# Fitting a helical minibinder to a DUF3243 protein

The only tyrosine in this target, a DUF3243 domain-containing protein from Bacillota, sits on a helix within a binding site of aromatic, aliphatic and polar side chains. An 84-residue minibinder lays its first helix along that site, with further contacts from a loop and its second helix.

Target sequence: MLQFGQITTQIANWDNWKKFLGQAVEYANELGVPKERISALAQQAGDILASSVPTANPEQQTLKELWQVANEQEKQTLATLMTKLVSGR

Starting binder: HNLSKKELKLFRAIAMILIRIIESMYEYDKDGEGDFNYDKGFRHARKMKYKFKEYIKKTKDEDEKEIAQKGYDDLKELLKKYDQ

The two are predicted to dock like this:
């Protein structure tokens, strides 16, 4: 179950950040987002996160820096890789 | 249990992502073939809107109030446009 109303984010380390992102992917699945749409939505989520959320750990900072120099295809690849990493797939 | 400014920005980002999911599914499901649970999505949007309203009432920080107000307004507009 997604925890929208109980955001208790301790975003100080990469493991918590990955867990949060994994929960977001599972939430999209629970809502019925088709699998083929997940990567495109993950790319849009990446743009939102990079522009709106300050980084809290060095790994997140590295990812944001890669995102900022990436073109659209490279962003899609990064989003796909992150989705696989946080979903265990 | 006041969120830090960083946590509040993350919460708003989550709301923006939910809005984008719902909007894109309306575009994707034009032919009515999808199984997307709009009712569940809207219930969560209403819950998040309520949480932003609570933060607006509780916070003494004008920057946090502005962040929460933007999140509240974004969700209000989504619900007005699409929720029945």
């Amino acid at each position: 179950m997604l925890q929208f109303g109980q955001i208790t984010t301790q975003i100080a380390n990469w493991d918590n950040w990955k867990k949060f992102l994994g929960q977001a992917v599972e939430y999209a699945n629970e809502l019925g987002v088709p699998k083929e749409r997940i990567s495109a939505l993950a790319q849009q989520a990446g743009d939102i996160l990079a522009s709106s959320v300050p980084t809290a750990n060095p790994e997140q900072q590295t990812l944001k820096e890669l995102w900022q120099v990436a073109n659209e295809q490279e962003k899609q690849t990064l989003a796909t890789l992150m989705t696989k990493l946080v979903s265990g797939r | 249990h006041n969120l830090s400014k960083k946590e509040l920005k993350l919460f708003r980002a989550i709301a923006m992502i939910l809005i984008r999911i719902i909007e894109s599914m309306y575009e994707y499901d034009k032919d009515g073939e999808g199984d997307f649970n709009y009712d569940k999505g809207f219930r969560h949007a209403r819950k998040m809107k309520y949480k932003f309203k609570e933060y607006i009432k509780k916070t003494k920080d004008e920057d946090e109030k502005e962040i929460a107000q933007k999140g509240y307004d974004d969700l209000k507009e989504l619900l007005k446009k699409y929720d029945q």

All structures and binding outcomes here are computed predictions, not measurements. Each step makes one or more substitutions in the baseline, meaning the best design so far, and is compared with it. Target residues are always identified as such; all others belong to the binder.

## The middle of the first helix

Step 1 is Ala13Leu, and my read of the prediction is a large loss in affinity. Ala13 lightly brushes target Ile48, Leu49 and Val53. With leucine, the model cannot place the binder reliably, so there are no new contacts to interpret. The gap may simply be too tight for a larger side chain. Alanine stays.

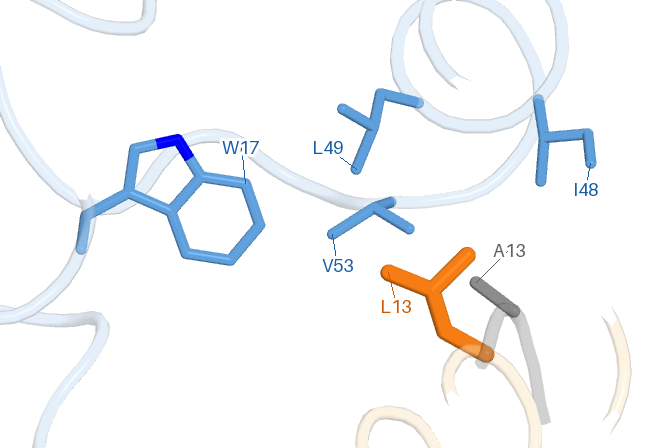
Ala13Leu beside target Trp17, Ile48, Leu49 and Val53, with the old side chain gray, the new one orange and target residues blue. The close-ups each come from a single predicted structure, whose polar contacts are dashed; only those that persist from model to model count as bonds in the text.

Step 2 is Arg20Asn, which, according to the structural model, greatly decreases binding. Arg20 lies against target Gln44 and hydrogen-bonds to it, whereas the variant has no dependable bound arrangement. Asparagine is also polar, but it is short and uncharged, so lost reach or charge is a plausible cause. The baseline stands.

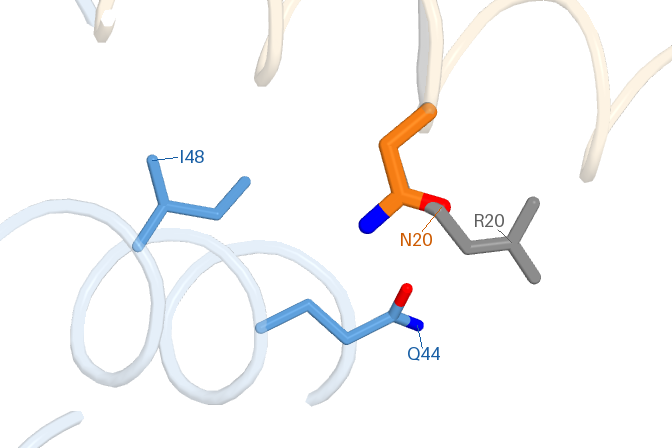
Arg20Asn, with the variant overlaid on the earlier design's pose, near target Gln44 and Ile48.

In step 3, Ile14Gln is predicted to be strongly favorable for binding. Ile14 rests against target Phe4 and Phe20. Glutamine keeps those contacts, touches target Gly5 and hydrogen-bonds to the backbone of target Gly5 and Gln6. Loops often leave backbone groups available, and glutamine probably succeeds by offering them an amide while its methylene groups still cover the rings. Nearby, Ile17 gains contact with target Phe4 as Met48 loses it. Gln14 is carried forward.

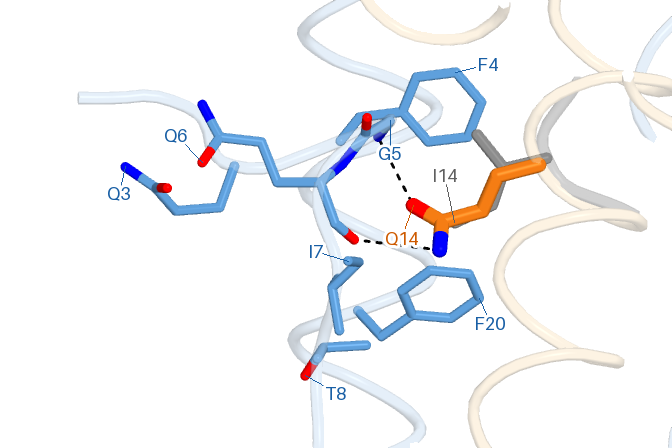
Ile14Gln with target Phe20 and the target stretch from Gln3 to Thr8.

Step 4 pairs Gln14Arg with Leu18Phe, and by the model's reckoning the variant is a much weaker binder than the baseline. Arg14 retains contact only with target Phe20, giving up the backbone hydrogen bonds. Leu18 leans on target Tyr27, but Phe18 merely grazes target Leu31. Losing the hold on the loop is a likely cause, although the substitutions cannot be judged separately. Neither is kept.

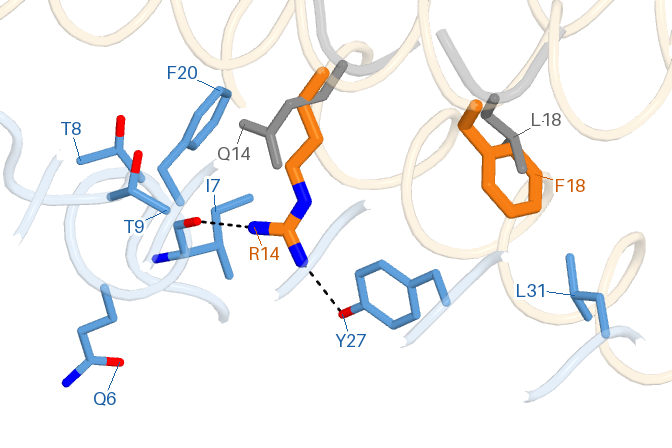
Gln14Arg and Leu18Phe among target residues including Gln6, Phe20, Tyr27 and Leu31.

## Along both helices

Step 5 combines Lys9Val, Tyr28Val and Asn37Ile, and with these in place the modelled binder appears to underperform the baseline. On the first helix, position 9 trades target Pro54 for Val53, and position 28 keeps target Arg37 but loses Pro34. In the binder's loop, Ile37 still touches target Leu31, but the backbone-to-backbone hydrogen bond made by Asn37 disappears. A side chain branched so near the backbone may alter the loop's shape, though any of these changes could contribute. All are dropped.

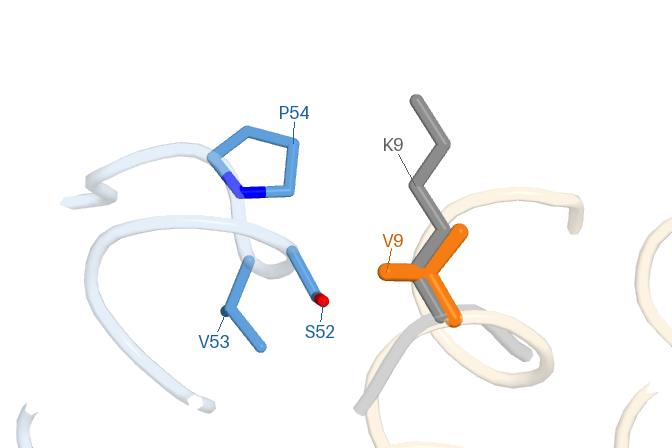
Lys9Val next to target Ser52, Val53 and Pro54.

In step 6, the Ile21His variant's predicted affinity sinks far below the baseline. Ile21, on the first helix, touches target Ala28, and histidine also reaches target Leu31 and Leu41. Touching more of the target is therefore not enough. The likely problem is a polar ring among hydrocarbon side chains, which offer its nitrogens no hydrogen-bond partners. Isoleucine remains.

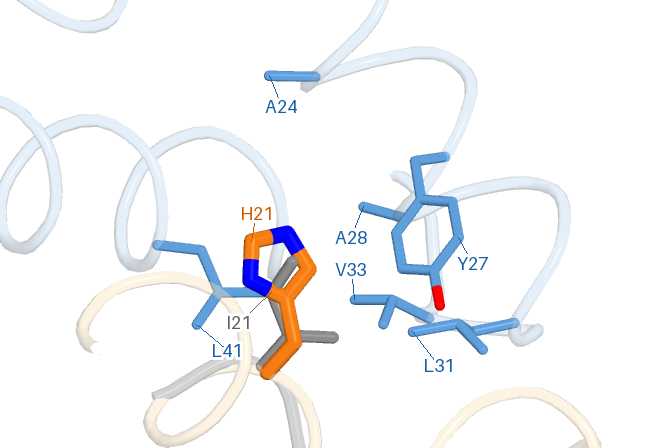
Ile21His among target Tyr27, Ala28, Leu31, Val33 and Leu41.

Step 7 brings Arg20Lys, Ser24Ala and His44Leu, and I read the prediction as a gain in affinity. Lys20 gives up arginine's hydrogen bond and only skims target Leu41, Gln44 and Ile48. Ala24 meets target Leu41, as serine does. On the second helix, Leu44 preserves histidine's contacts with target Phe4, Gly5 and Tyr27, without its hydrogen bonds to them.

Nonpolar side chains may suit positions 24 and 44 better, and alanine favors a helix, but no single substitution can take the credit. The result also suggests that the trouble with Asn20 goes beyond a missing hydrogen bond, since lysine lacks it too yet remains long and positive. All three substitutions enter the baseline.

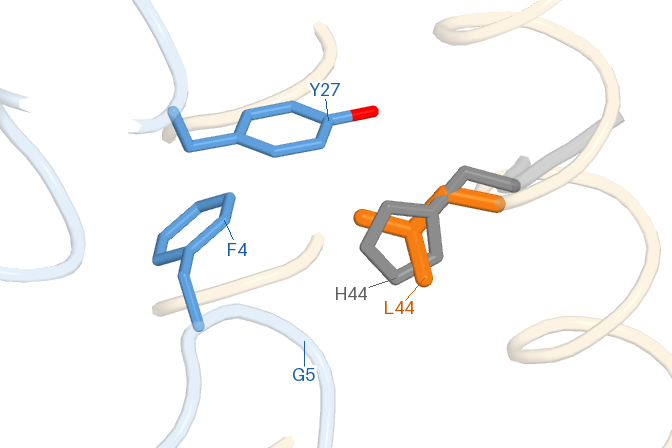
His44Leu facing target Phe4, Gly5 and Tyr27.

Step 8 is Phe11Tyr, which the structural model says leaves binding essentially unaffected. From the first helix, either ring lies against target Gln6 and Ile7. The added hydroxyl finds no hydrogen-bond partner on the target, so the ring presumably does the work. The baseline keeps phenylalanine.

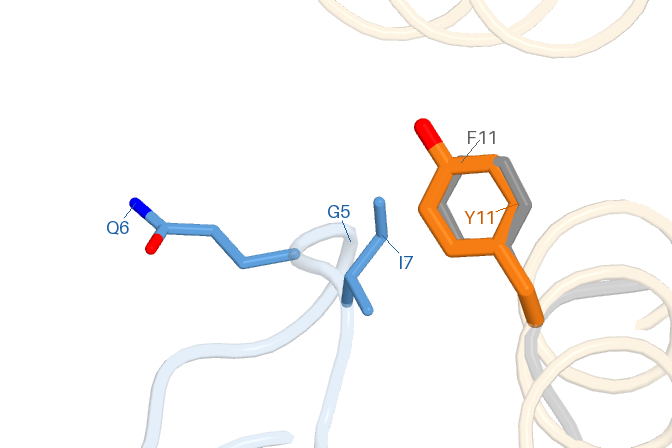
Phe11Tyr alongside target Gly5, Gln6 and Ile7.

In step 9, Ala24Gly with Lys51Ile is predicted to be unfavorable for binding. Glycine loses alanine's contact with target Leu41 and scarcely reaches target Arg37. Position 51, on the second helix, only brushes target Ile7 with either side chain. Elsewhere contacts come and go, with Leu18 leaving target Tyr27. Glycine may cost both packing and helix stability, although its effect is not isolated. The pair is discarded.

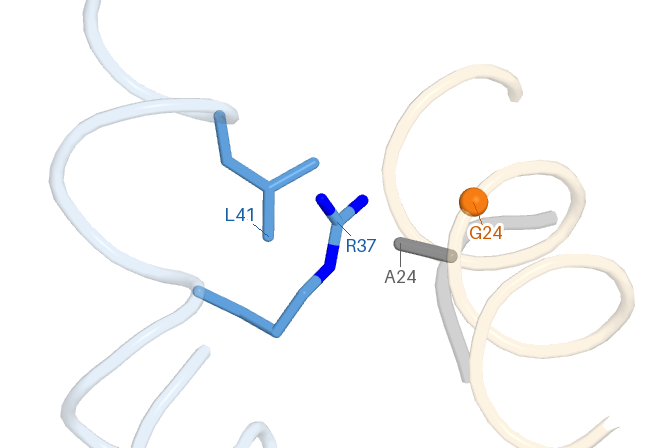
Ala24Gly near target Arg37 and Leu41.

Step 10 is Met16Ile, by the model's reckoning about as good a binder as the baseline. Both side chains reach from the first helix to target Ile48, which suggests that this contact accepts different hydrophobic shapes. Methionine is retained.

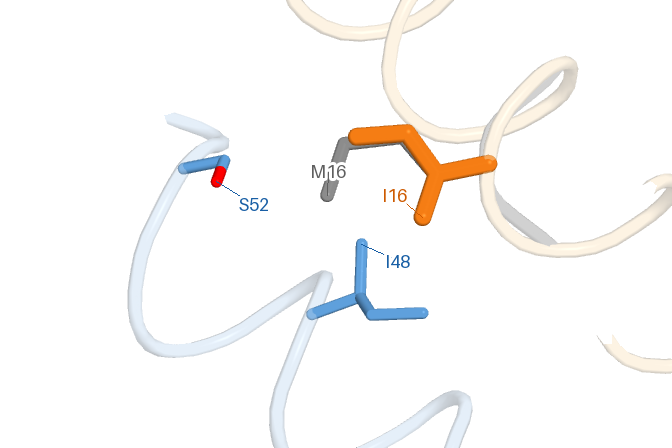
Met16Ile beside target Ile48 and Ser52.

## The target's tyrosine and the edges of the site

Step 11 introduces Leu18Asn and Asp31Glu, and with both in place the binder is expected to outbind the baseline. Leu18 touches target Phe4 and Tyr27; asparagine leaves the phenylalanine but stays against the tyrosine and adds a hydrogen bond to it. Tyrosine can suit such a partner because it carries a hydroxyl as well as a ring.

At the end of the first helix, Asp31 has no lasting target contact, whereas glutamate, longer by a methylene, forms a salt bridge with target Arg37. Either new interaction could explain the gain, and both substitutions are carried forward.

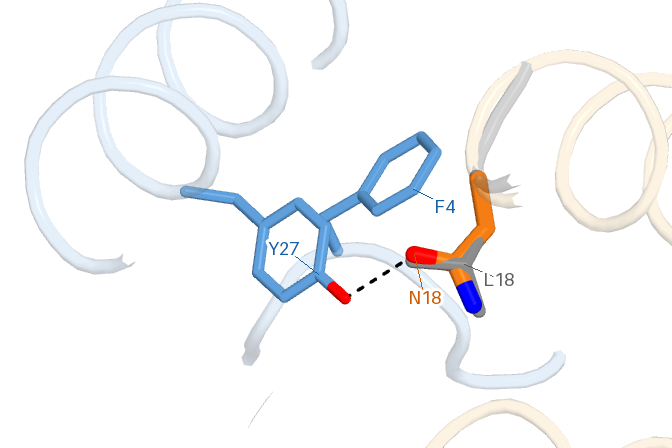
Leu18Asn with target Phe4 and Tyr27.

Step 12 makes Met16Gln, Asn18His and Leu44Gln, and computed affinity falls below the baseline. Gln16 still meets target Ile48. His18 stays against target Tyr27 but loses the hydrogen bond. Gln44 also keeps the tyrosine, exchanging leucine's packing against target Phe4 and Gly5 for a hydrogen bond to that glycine's backbone. The new bond apparently does not repay the combined losses, and the baseline is unchanged.

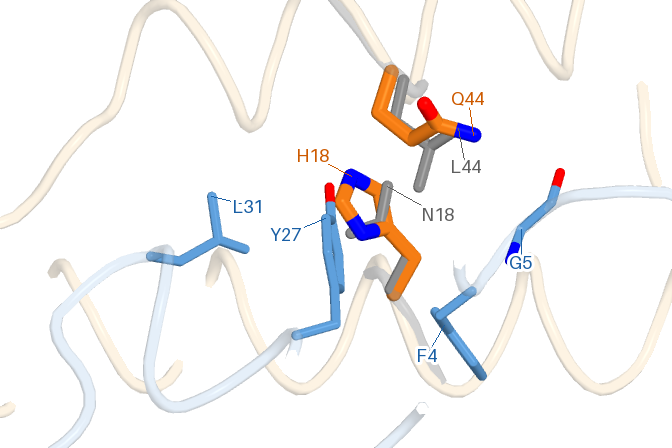
Leu44Gln and Asn18His around target Phe4, Gly5, Tyr27 and Leu31.

Step 13 is Lys9Met, and my read of the model is that it probably makes no real difference. Early in the first helix, both side chains lie against target Pro54. A long, unbranched chain seems sufficient for this contact, charged or not, which fits its absence with the shorter valine. Lysine stays.

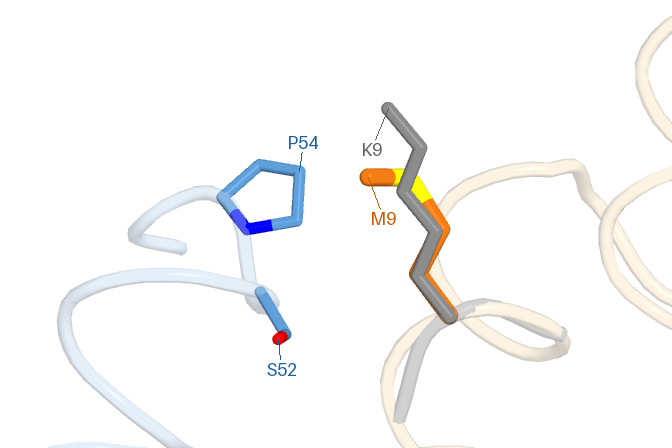
Lys9Met next to target Ser52 and Pro54.

## The aromatic patches and the binder's loop

Step 14 combines Leu10Ile, Ile21Ser and Met25Phe, which according to the structural model sharply decrease binding. Leu10 nestles among target Ile11, Trp17, Phe20 and Val53, while its isomer keeps only target Ile11. Ser21 replaces firm contact with target Tyr27 by glancing ones, and position 25 shifts from target Leu31 to Gly32. The salt bridges from Glu31 and Glu33 to target Arg37 vanish too. Poorer hydrophobic fit along the first helix is a reasonable inference, without a single culprit. None of the substitutions is kept.

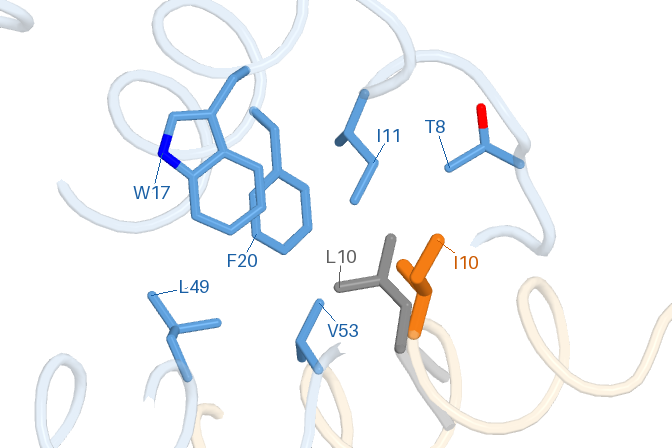
Leu10Ile among target Ile11, Trp17, Phe20 and Val53.

In step 15, Lys6Tyr, Leu10Thr and Phe36Ser are together predicted to be very unfavorable for binding. Near the start of the first helix, Tyr6 keeps lysine's contact with target Pro54 and adds target Val53 and Ala56. Thr10, however, reaches only target Ile11. In the loop, Ser36 abandons phenylalanine's seat on target Gly32, Val33 and Pro34, and the salt bridges to target Arg37 are again lost. Shrinking the hydrophobic anchors probably outweighs anything tyrosine adds, and the baseline holds.

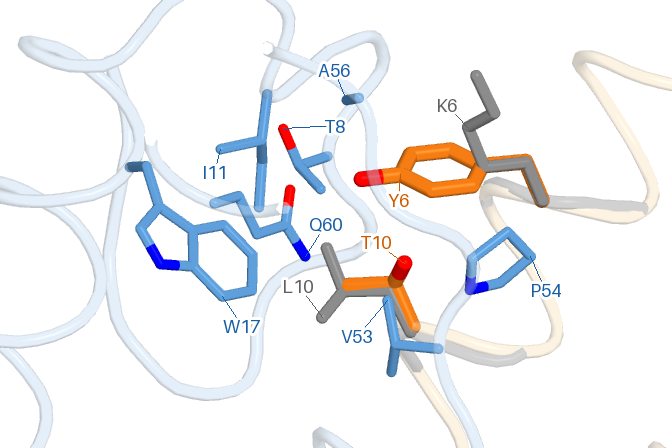
Leu10Thr and Lys6Tyr with target Ile11, Trp17, Val53, Pro54 and Ala56.

Step 16 pairs Asn18Asp with Asp35Leu, giving what the model reckons a far weaker binder. Loop position 35 hardly engages target Leu31 and Gly32 before or after. Asp18 still touches target Tyr27 but loses the hydrogen bond, and Gln14 loses its own bonds to the target backbone. Aspartate resembles asparagine in shape, but it lacks the amide donor and its charge is costly to bury, which may unsettle this region. An indirect effect of Leu35 remains possible. Both are set aside.

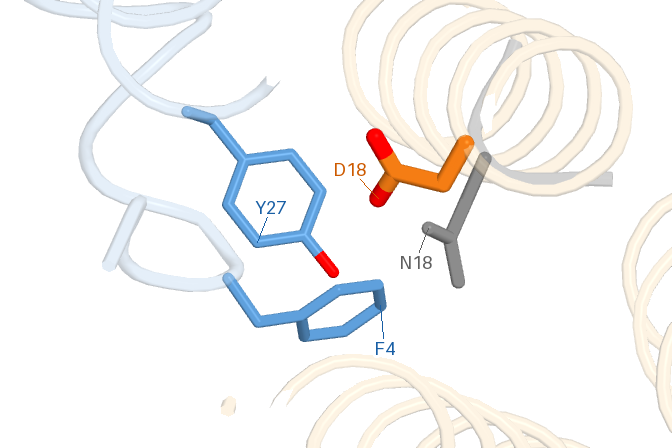
Asn18Asp beside target Phe4 and Tyr27.

Step 17 makes Ala13Tyr and Glu31Leu, and with these in place the modelled binder falls well short of the baseline. Tyr13 goes beyond alanine's light contacts, pressing on target Ser52 and Val53 and hydrogen-bonding to that serine's backbone. Meanwhile, Lys6, Leu10 and Ile17 lose target Pro54, Val53 and Ala45, respectively. Bulk at position 13 may wedge the surfaces apart, consistent with Ala13Leu, but Leu31 also forfeits the salt bridge to target Arg37. Neither is adopted.

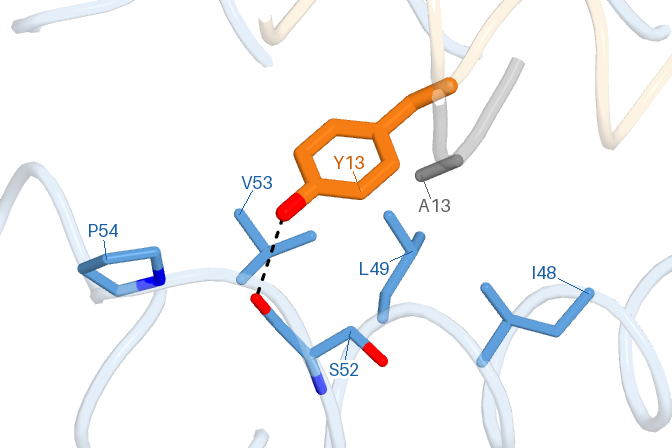
Ala13Tyr near target Ile48, Leu49, Ser52, Val53 and Pro54.

Step 18 combines Leu10Phe, Glu33Lys and Phe36Tyr, and predicted affinity drops below the baseline. Phe10 keeps leucine's partners and adds target Thr8. In the loop, Lys33 loses glutamate's salt bridge to target Arg37, and Tyr36 retains target Gly32 but not Val33 or Pro34. The loop changes offer the readier explanation, especially the charge reversal near an arginine, though Phe10 is not thereby shown to be harmless. The baseline stays.

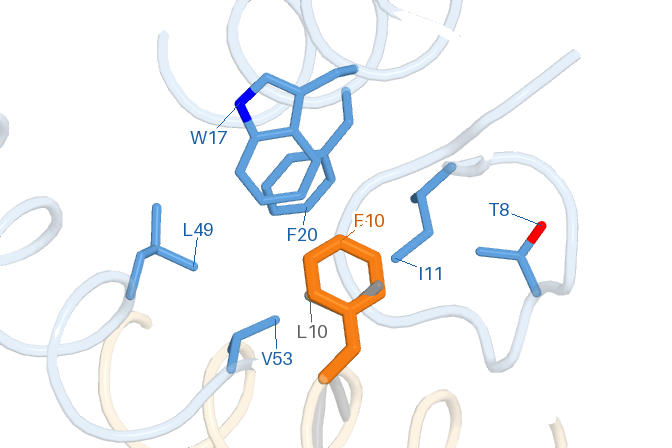
Leu10Phe among target Thr8, Ile11, Trp17, Phe20 and Val53.

## The whole interface

The best design is the baseline from step 11, carrying Ile14Gln, Leu18Asn, Arg20Lys, Ser24Ala, Asp31Glu and His44Leu. It is predicted to bind far better than the start, and its interface is modelled with confidence.

Final binder: HNLSKKELKLFRAQAMINIKIIEAMYEYDKEGEGDFNYDKGFRLARKMKYKFKEYIKKTKDEDEKEIAQKGYDDLKELLKKYDQ

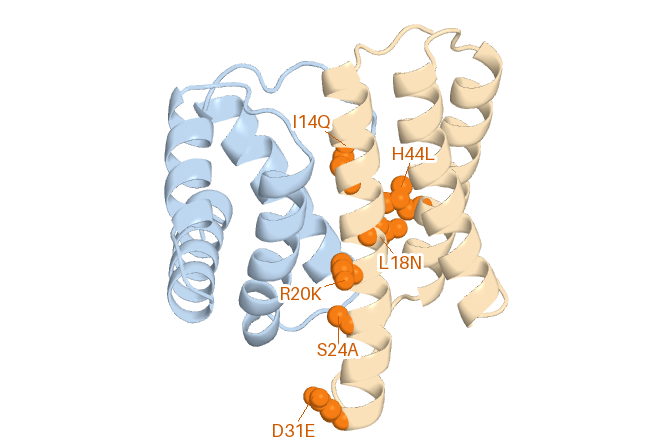
The whole final complex, with the target pale blue, the binder pale orange and side chains that differ from the start shown as orange spheres.

The predictions favor a closely fitted hydrophobic face with a few well-placed polar groups. Leu10 fills the patch around target Trp17 and Phe20, while Phe11, Ile17 and Ile21 extend the nonpolar surface and Phe36 covers the target loop around Val33. The clearest polar preference is Gln14, which bonds to the backbone of target Gly5 and Gln6.

On evidence from combined substitutions, the predictions also favor a neutral amide at position 18 for target Tyr27, alanine at 24, leucine at 44, and glutamates at 31 and 33 for target Arg37. Position 13 appears to need a small side chain and position 20 a long, positive one, while positions 9, 11 and 16 tolerate replacements of similar size.

The changes to avoid are bulk at 13, asparagine at 20 and polar side chains at 21. Less certainly, the predictions also argue against isoleucine or threonine at 10, arginine at 14, aspartate or an aromatic ring at 18, glycine at 24, and giving up Phe36 or the acidic partners of target Arg37.